A 64-residue minibinder for small ribosomal subunit protein uS5 from Similichlamydia

The target is small ribosomal subunit protein uS5 from Similichlamydia.

Target sequence: MSKDKEKGGVQERVLFVGRCSKVVKGGRRFSFFAVVVAGNGDGKVGFAMSKANELSDCIRRGGELAKRNLIEFEREGGTVPHTVRVRWDGTVVMIKPARPGTGLIAGSCVRNILELAGIRDAVAKLYGSNNKSNQVHATFRALKRFRNRRELMQLRKTG
Starting binder, the first reference: DEFAYLFEELAQAYEKKKLSKEIAYQILDAIREQYRENASKKEFKKDFEAFIELFKEILKKLQQ

Structure prediction before any mutation:
Amino acid sequence: MSKDKEKGGVQERVLFVGRCSKVVKGGRRFSFFAVVVAGNGDGKVGFAMSKANELSDCIRRGGELAKRNLIEFEREGGTVPHTVRVRWDGTVVMIKPARPGTGLIAGSCVRNILELAGIRDAVAKLYGSNNKSNQVHATFRALKRFRNRRELMQLRKTG
Amino acid sequence: DEFAYLFEELAQAYEKKKLSKEIAYQILDAIREQYRENASKKEFKKDFEAFIELFKEILKKLQQ
């Protein structure tokens, strides 16, 4: 009954999993971390970075947090409205519009985020650090900078 | 190495039914992408992809 109506809901995707060890009083302990993204395929996308002692808990919490922290951003059909270029720490991301049928020409991290956000056609490039945290933060910062034509026209009138 | 620990933990969590099949495969796909981004040789990539497919078959058998 409600399951059919939830097919258009929020999907999640695991972008990165890793393990780390730390020295504690009782010896060495292991923890896991994950980067999880979530999106509705229709202009809403979010992410979370989670850490837990078990991999399953890490993924569950990451998914829950990502789904709670969806952002909206401006799109133009199946592409982005204009080019943006942003920096996050040592990482630079650039995202450009593309014509229908181009597909997503992007590295794995940016591609996954754009797919979940509902973008079908765009070109993106990453420069600098291969750090997944920086790549995800930079990508989301870029998404937040998209403006549609109406918004740009209003900014010109008020400025 | 780092991937061996991740595979082992994935298998244990899946066997204990702490992960759904869908989530387990997403984790496996994430590990595959991490490997692709770090691999420099084409032949090495093919061996890893073959291992990933075999691992998927192992996961299927663990929950039959």

Every structure and binding outcome described here is computed by a structure prediction model, not measured.

Mutant 1. The substitutions are E2D/K18N/I23L. In the reference, E2 on the binder's first helix only grazes target R19, K18 in the loop between helices 1 and 2 forms a salt bridge with target E54, and I23 on helix 2 rests against target I59. Together the changes are predicted to impair binding, so the starting design remains the reference. The model no longer settles on a reliable placement for the binder, so there are no new contacts to interpret, and nothing separates the effects of the three substitutions.

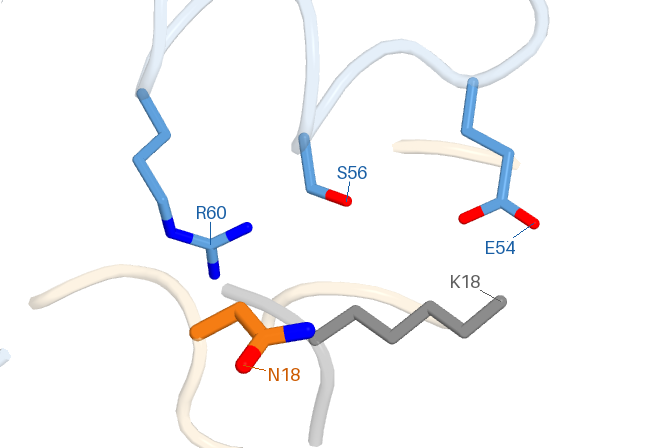
Close-up of K18N, with the old side chain in gray, the new one in orange and target residues E54, S56 and R60 in blue. Each close-up shows one of several predicted models, with close polar atoms joined by dashes; the description keeps to bonds found in a majority of the models.

Mutant 2. I23M/I27V changes two helix 2 residues that face the target's nonpolar surface: I23 against target I59, and I27 against target L55 and I59. The predicted effect is positive, and both substitutions enter the reference. M23 keeps the contact with I59, while V27 now lies against target V14 and V17. Binder E9, itself unchanged, gains a hydrogen bond to the backbone of target L55. Both new side chains are still nonpolar, which probably suits this greasy patch, though the pair is not tested separately.

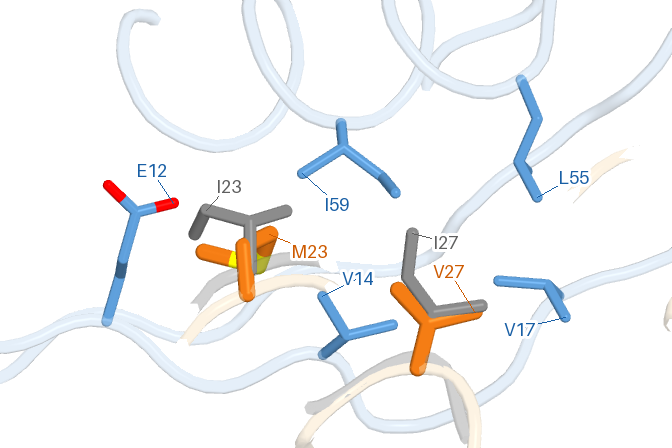
Close-up of I27V and I23M beside target residues E12, V14, V17, L55 and I59.

Mutant 3. E22R/Q34D alters helix 2 at two places. E22 has only a marginal contact with target M1; Q34 sits against target F16 and hydrogen-bonds to the backbone of target V17. The combination is predicted to be tolerated, with binding about level, and the reference is unchanged. R22 makes an equally marginal contact, now with target E12. D34 stays against F16 but loses the hydrogen bond, perhaps because aspartate is shorter than glutamine. In this pairing, that loss carries no visible penalty.

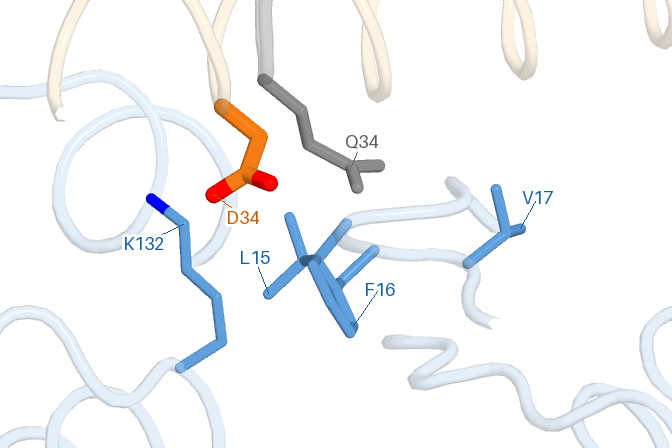
Close-up of Q34D with target residues L15, F16, V17 and K132.

Mutant 4. In E9F/L19A, the first substitution replaces a helix 1 glutamate that touches target F32 and L55 and hydrogen-bonds to the L55 backbone. The second trims a loop leucine that covers target S56 and I59. This mutant is predicted to weaken binding and is not carried forward. F9 still meets L55 but loses F32 and the hydrogen bond, and A19 has no steady target contact. The whole pose shifts: binder E2 loses its salt bridge with target R19, and binder L6 lets go of target V17 and G18, while Y5, E8 and M23 pick up new contacts. A likely factor is that alanine is too small to fill leucine's place, but E9F may contribute too.

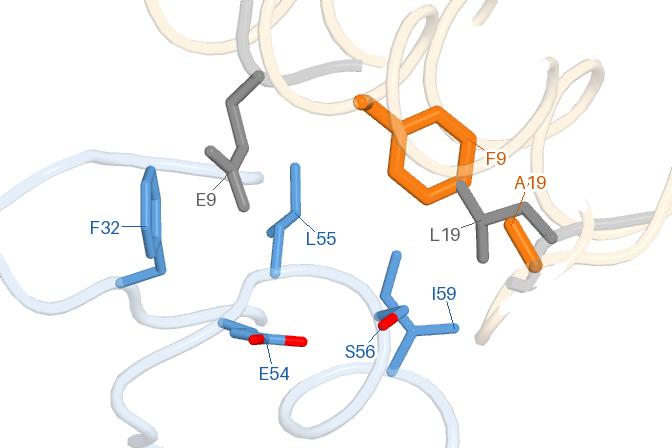
Close-up of E9F and L19A near target residues F32, E54, L55, S56 and I59.

Mutant 5. Y5F/I31E/E37D touches both helices. Y5 lies on target R19, I31 contacts target V17, and E37 pairs with target K132 while hydrogen-bonding to target S108. Taken together, the substitutions are expected to hurt binding, and the reference stands. F5 keeps R19 and adds target F32, and D37 keeps the salt bridge but not S108. E31 hardly meets V17, and binder L6 loses target G18 and F32. A charged glutamate is a poor match for nonpolar V17, which may explain part of the result.

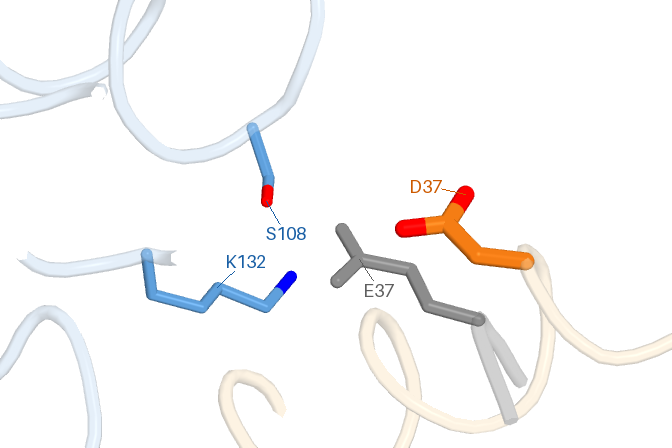
Close-up of E37D with target residues S108 and K132.

Mutant 6. K18N/I31M/Q34Y returns to three positions already described: K18 paired with target E54, I31 against target V17, and Q34 against target F16 with its hydrogen bond to the V17 backbone. The predicted effect is negative, and none of the three is kept. N18 makes only faint contact with E54 and S56, M31 only faint contact with V17, and Y34 holds F16 without the hydrogen bond. New contacts from binder L10 to target L55 and from A30 to target L15 do not appear to compensate. Asparagine has no charge to pair with E54, a plausible contributor, but the substitutions are not isolated.

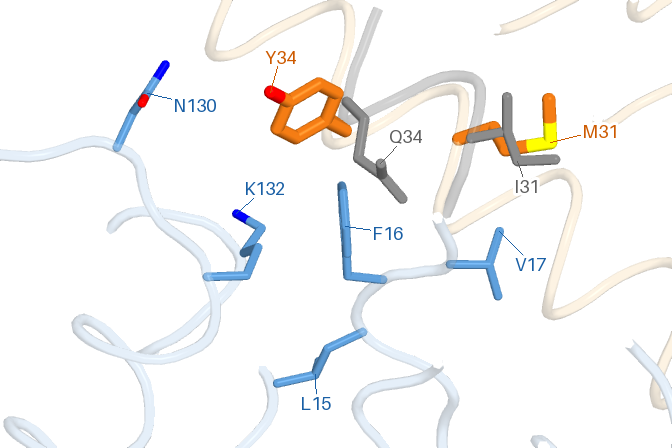
Close-up of Q34Y and I31M around target residues L15, F16, V17, N130 and K132.

Mutant 7. Y5K/L6K/E9G rewrites much of the contact face of helix 1. Y5 lies on target R19, L6 is set among target V17, G18 and F32, and E9 contacts F32 and L55 with a hydrogen bond to the L55 backbone. The mutant is predicted to be severely damaging, and the reference is retained. No dependable placement remains to show where the new residues go. Two added lysines near positively charged R19 would be expected to repel it, though E9G also removes a whole side chain.

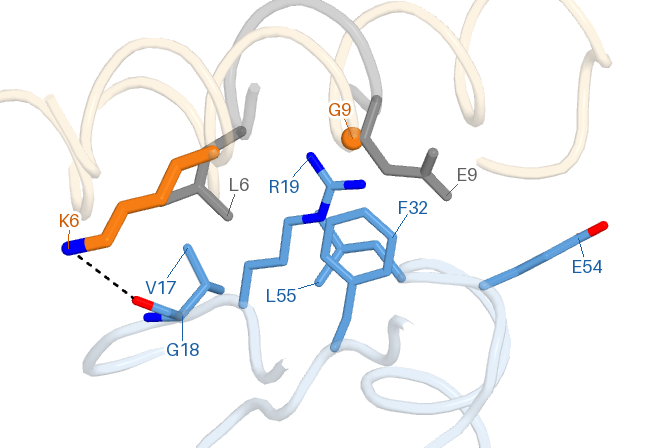
Close-up of L6K and E9G with target residues V17, G18, R19, F32, E54 and L55.

Mutant 8. E2K/L19N pairs a charge reversal at the start of helix 1 with a polar replacement in the loop. E2 forms a salt bridge with target R19; L19 covers target S56 and I59. Binding is predicted to weaken greatly, so neither substitution is adopted. The interface cannot be read reliably afterwards. Lysine at position 2 puts like charge opposite R19, a probable liability, but the share due to L19N is unknown.

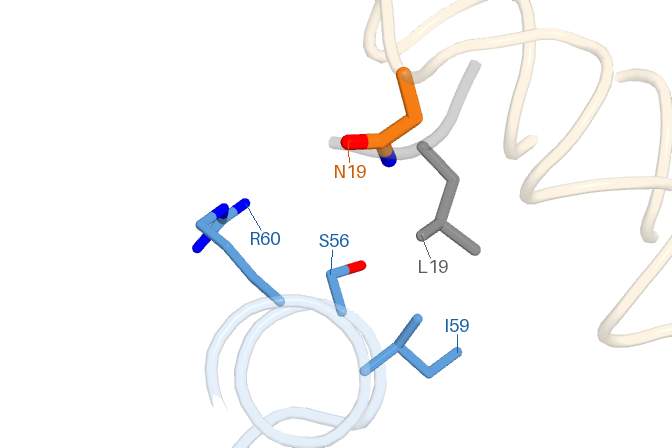
Close-up of L19N beside target residues S56, I59 and R60.

Mutant 9. E2K/A30G again replaces the glutamate that pairs with target R19, this time alongside a helix 2 alanine that rests on target V14. The predicted effect is strongly negative, and the reference does not move. Again the model gives no trustworthy contacts. The like charge facing R19 is a shared feature with the previous mutant and a reasonable suspect, while glycine's loss of a small nonpolar contact could add to it.

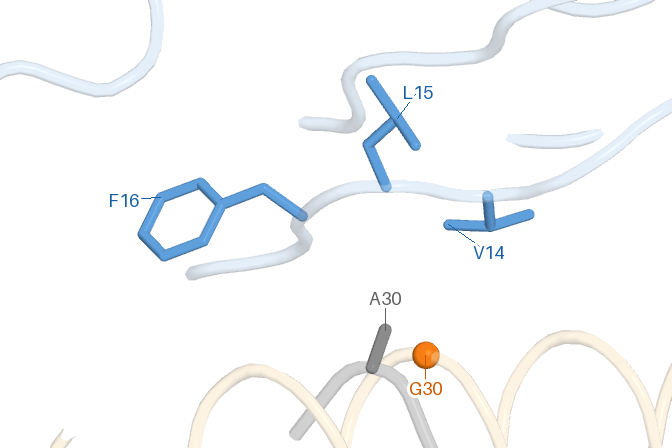
Close-up of A30G near target residues V14, L15 and F16.

Mutant 10. L6Y/L19W replaces two leucines with large aromatic residues. L6, on helix 1, contacts target V17, G18 and F32; L19, in the loop, contacts target S56 and I59. The pair is predicted to impair binding severely and is left out of the reference. With the binder's position uncertain, no replacement contacts can be described. Both new side chains are considerably bulkier than leucine, so crowding is possible, but the prediction does not show it directly.

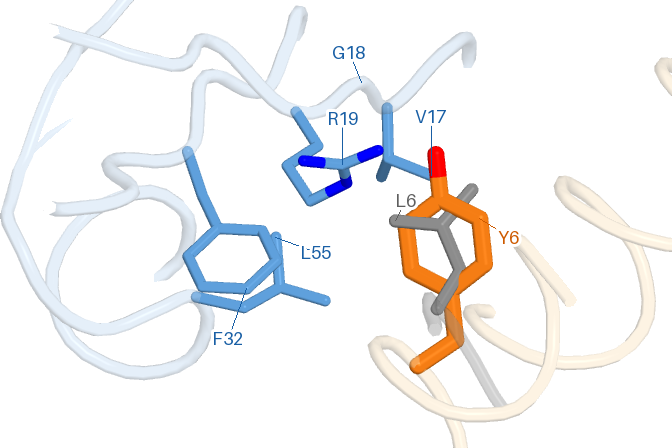
Close-up of L6Y with target residues V17, G18, R19, F32 and L55.

Mutant 11. Y5N/Q26K/A30Y changes one residue on helix 1 and two on helix 2. Y5 lies on target R19, Q26 touches target R13 and hydrogen-bonds to the backbone of target V14, and A30 rests on V14. The combination is predicted to be highly damaging, and the reference keeps its original residues. The interface is again unresolved. Lysine at position 26 would bring positive charge towards R13, one plausible problem among three untested separately.

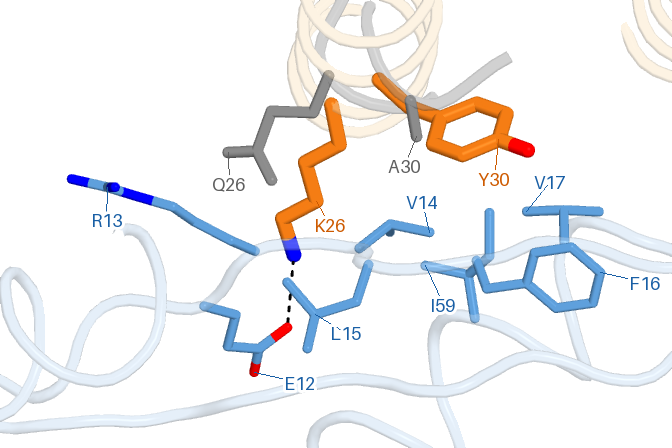
Close-up of A30Y and Q26K with target residues E12, R13, V14, L15, F16, V17 and I59.

Mutant 12. Y5Q/K18L/E33L replaces Y5 on target R19, K18 in its salt bridge with target E54, and helix 2 residue E33, which contacts target S108. Predicted binding is essentially unchanged, and the reference remains as before. Q5 hydrogen-bonds to R19 and also touches target F32; L18 exchanges E54 for S56; L33 has no steady partner. Binder E2 swaps its salt bridge with R19 for a hydrogen bond to that residue's backbone, and A30 loses V14. The new polar contact at R19 may offset some of the losses.

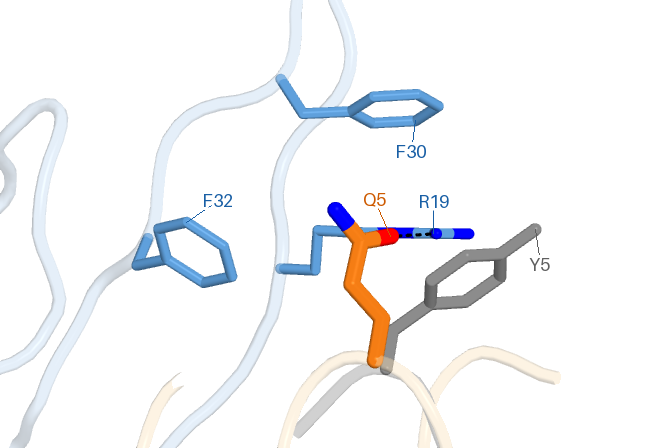
Close-up of Y5Q near target residues R19, F30 and F32.

Mutant 13. F3Y/Y5D/V27I combines F3, which has no steady target contact, with Y5 on target R19 and V27 against target V14 and V17. The mutant is predicted to improve binding, and all three substitutions join the reference, returning position 27 to its starting isoleucine. D5 both touches R19 and forms a salt bridge with it. I27 reaches V17, L55 and I59, while Y3 still has no steady contact. Binder E2 now hydrogen-bonds to the R19 backbone instead of forming a salt bridge, and A30 loses its firm contact with V14. Negative aspartate suits positive R19, a likely benefit, though V27I may share the credit.

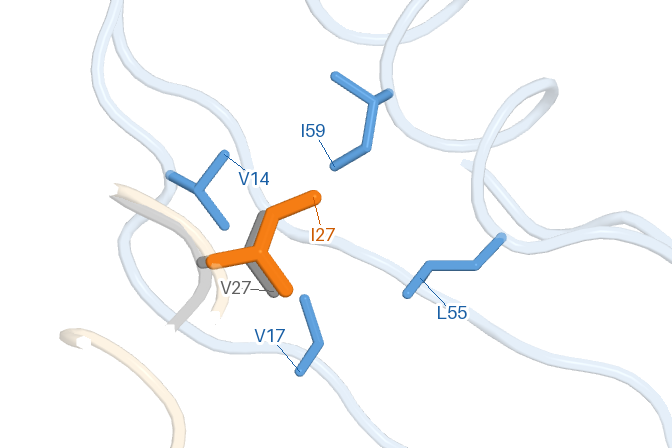
Close-up of V27I with target residues V14, V17, L55 and I59.

Mutant 14. D5Q/E9D/A30I starts from D5 in its salt bridge with target R19, E9 against target F32 and L55 with its hydrogen bond to the L55 backbone, and A30 only lightly touching target V14 and L15. Binding is predicted to suffer heavily, and the reference is kept. No settled interface is available for comparison. Aspartate retains the charge at position 9 but is shorter, so it may reach L55 less well; the other two substitutions remain possible causes.

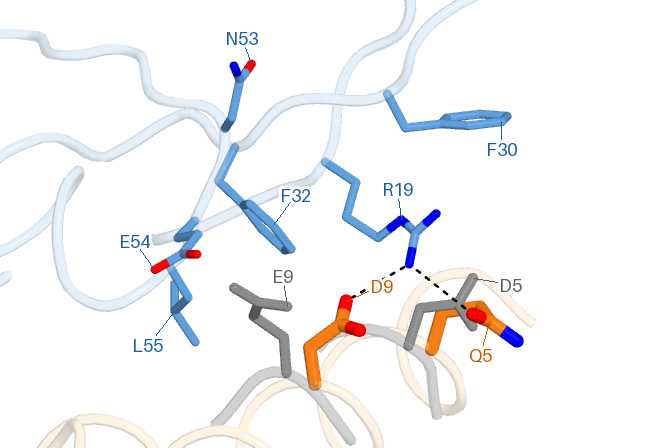
Close-up of E9D and D5Q around target residues R19, F30, F32, N53, E54 and L55.

Mutant 15. E2Q/D5K/E37M removes three acidic residues. E2 touches target R19 and hydrogen-bonds to its backbone, D5 forms a salt bridge with the same arginine, and E37 pairs with target K132 and hydrogen-bonds to target S108. The predicted effect is strongly negative, and the acidic residues stay in the reference. Here the new contacts can be read: Q2 only brushes R19, K5 sits close to it with like charge, and M37 barely meets K132. Binder L6 also moves from V17 towards R19. Repulsion between K5 and R19 is a likely contributor, alongside the lost pairing at K132.

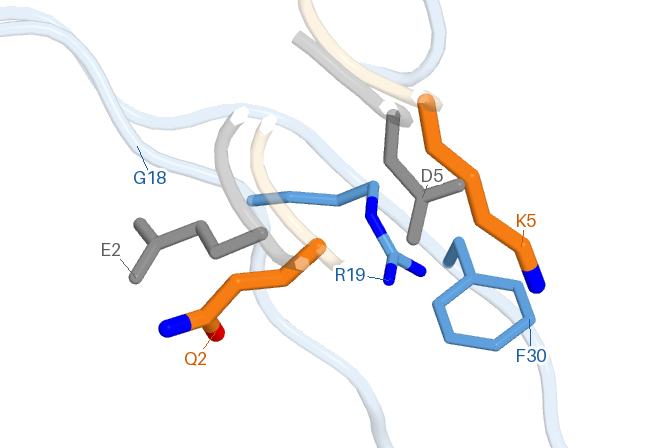
Close-up of D5K and E2Q beside target residues G18, R19 and F30.

Mutant 16. A24S/A30V/F48K includes two residues without steady target contacts, A24 on helix 2 and F48 on helix 3. The other, A30, lightly touches target V14 and L15. This combination is predicted to be advantageous, and the reference takes on all three substitutions. V30 now lies firmly against V14 and F16, whereas S24 and K48 still do not contact the target; I27 gives up V17. Valine offers more nonpolar surface than alanine, which plausibly helps here, but effects of the other two within the binder cannot be excluded.

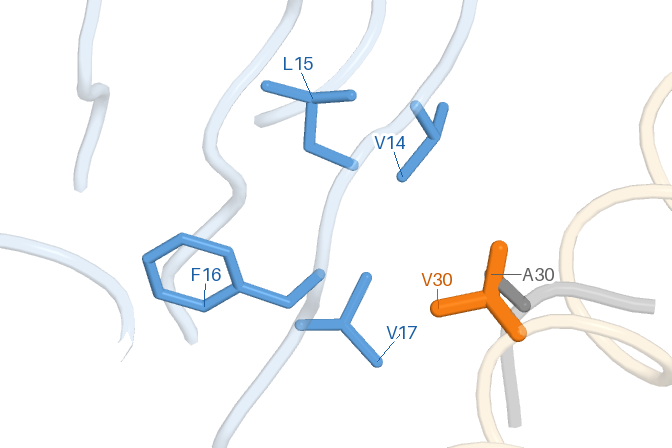
Close-up of A30V with target residues V14, L15, F16 and V17.

Mutant 17. L19F/M23F/I27M exchanges three nonpolar residues for other nonpolar ones. In the reference, L19 touches target S56, while M23 and I27 both rest against target I59. The changes are predicted to be neutral overall, and the reference is not updated. F19 covers S56 and I59, F23 reaches K3, V14 and I59, and M27 touches V14, V17 and I59. Yet binder Q26 loses both target R13 and its hydrogen bond to the V14 backbone, and V30 loses F16. The added nonpolar contact may simply be balanced by these losses.

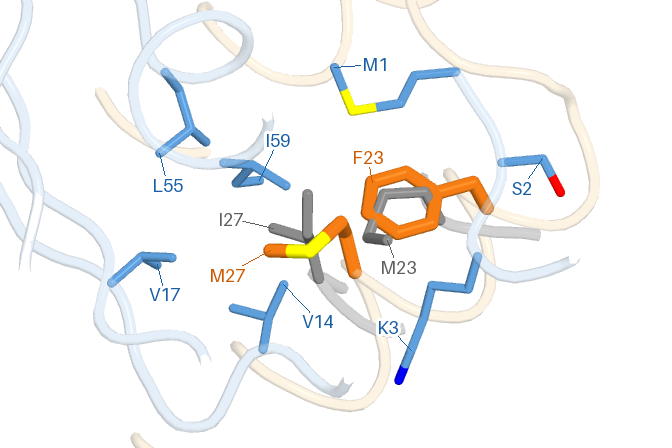
Close-up of I27M and M23F near target residues M1, S2, K3, V14, V17, L55 and I59.

Mutant 18. E2M/E8R/Q26N affects E2, which touches target R19 and hydrogen-bonds to its backbone; E8, which has no steady target contact; and Q26, which touches target R13 and hydrogen-bonds to the V14 backbone. The mutant is predicted to strengthen binding, and its substitutions become part of the reference. M2 still rests on R19 but without the hydrogen bond, and R8 remains free of the target. N26 keeps the bond to V14 and leaves R13 for V14 itself. Elsewhere, D5 adds F32, K18 adds S56, and L19 trades S56 for I59. Asparagine retains the amide group of glutamine, which fits the preserved hydrogen bond; the contacts do not explain what E8R contributes.

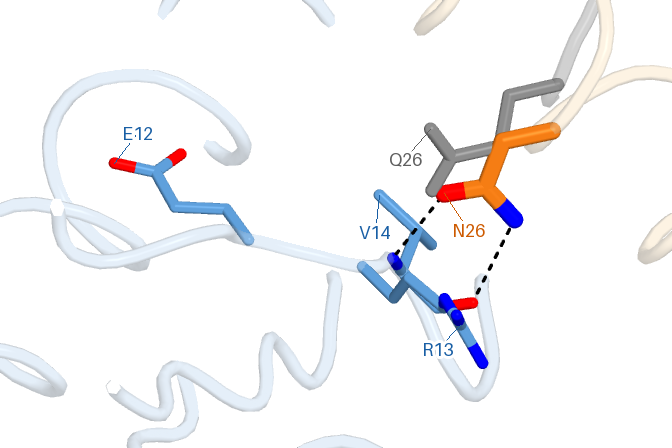
Close-up of Q26N with target residues E12, R13 and V14.

This reference is the overall best design, and its binding is predicted to be far stronger than that of the starting binder. It differs from the start by E2M, F3Y, Y5D, E8R, I23M, A24S, Q26N, A30V and F48K.

Final binder: DMYADLFRELAQAYEKKKLSKEMSYNILDVIREQYRENASKKEFKKDKEAFIELFKEILKKLQQ

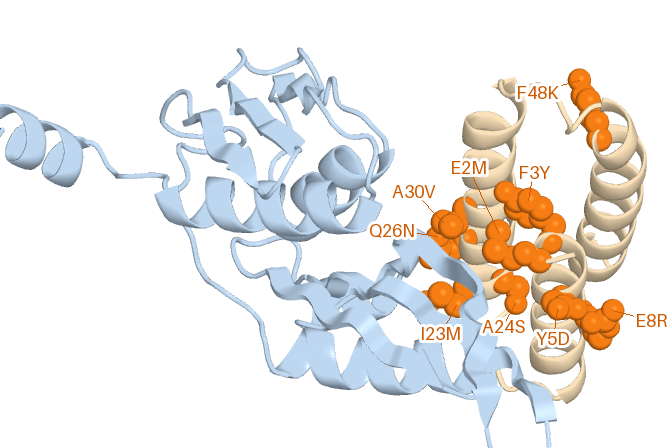
The whole final complex, with the target in pale blue, the binder in pale orange and the side chains that differ from the start as orange spheres.

What this target wants from a binder, as far as the predictions go, is a nonpolar core with well-placed polar contacts around it. On helix 1, they favor leucine at position 6, among target V17, G18 and F32; lysine and tyrosine there appear only in heavily damaging combinations. Near target R19, they favor aspartate at position 5. Glutamine is tolerated in one combination, but lysine at position 2 or 5 accompanies large losses every time, so added positive charge is best avoided. Methionine at position 2 is compatible with the best design, showing that a negative charge is not essential there. Glutamate at position 9 is worth keeping for F32 and the L55 backbone, since phenylalanine, glycine and aspartate all occur in weaker mutants.

In the loop, lysine at position 18 can pair with target E54. Leucine is tolerated in one combination, while asparagine appears in two weaker ones. Position 19 favors a sizeable nonpolar residue near S56 and I59: leucine serves well and phenylalanine is tolerated, but alanine, asparagine and tryptophan all come with losses.

On helix 2, positions 23 and 27 favor nonpolar side chains against V14 and I59, with some freedom in shape. Position 26 favors an amide that can hydrogen-bond to the V14 backbone, and lysine is a risk beside R13. Position 30 favors valine; glycine, tyrosine and isoleucine occur only in strongly damaging combinations, so their individual effects remain uncertain. Glutamine at position 34 contacts F16 and the V17 backbone, although aspartate is tolerated. Glutamate at position 37 is the safest choice opposite K132. Because most substitutions were made together, these preferences are best treated as starting points for single-residue tests.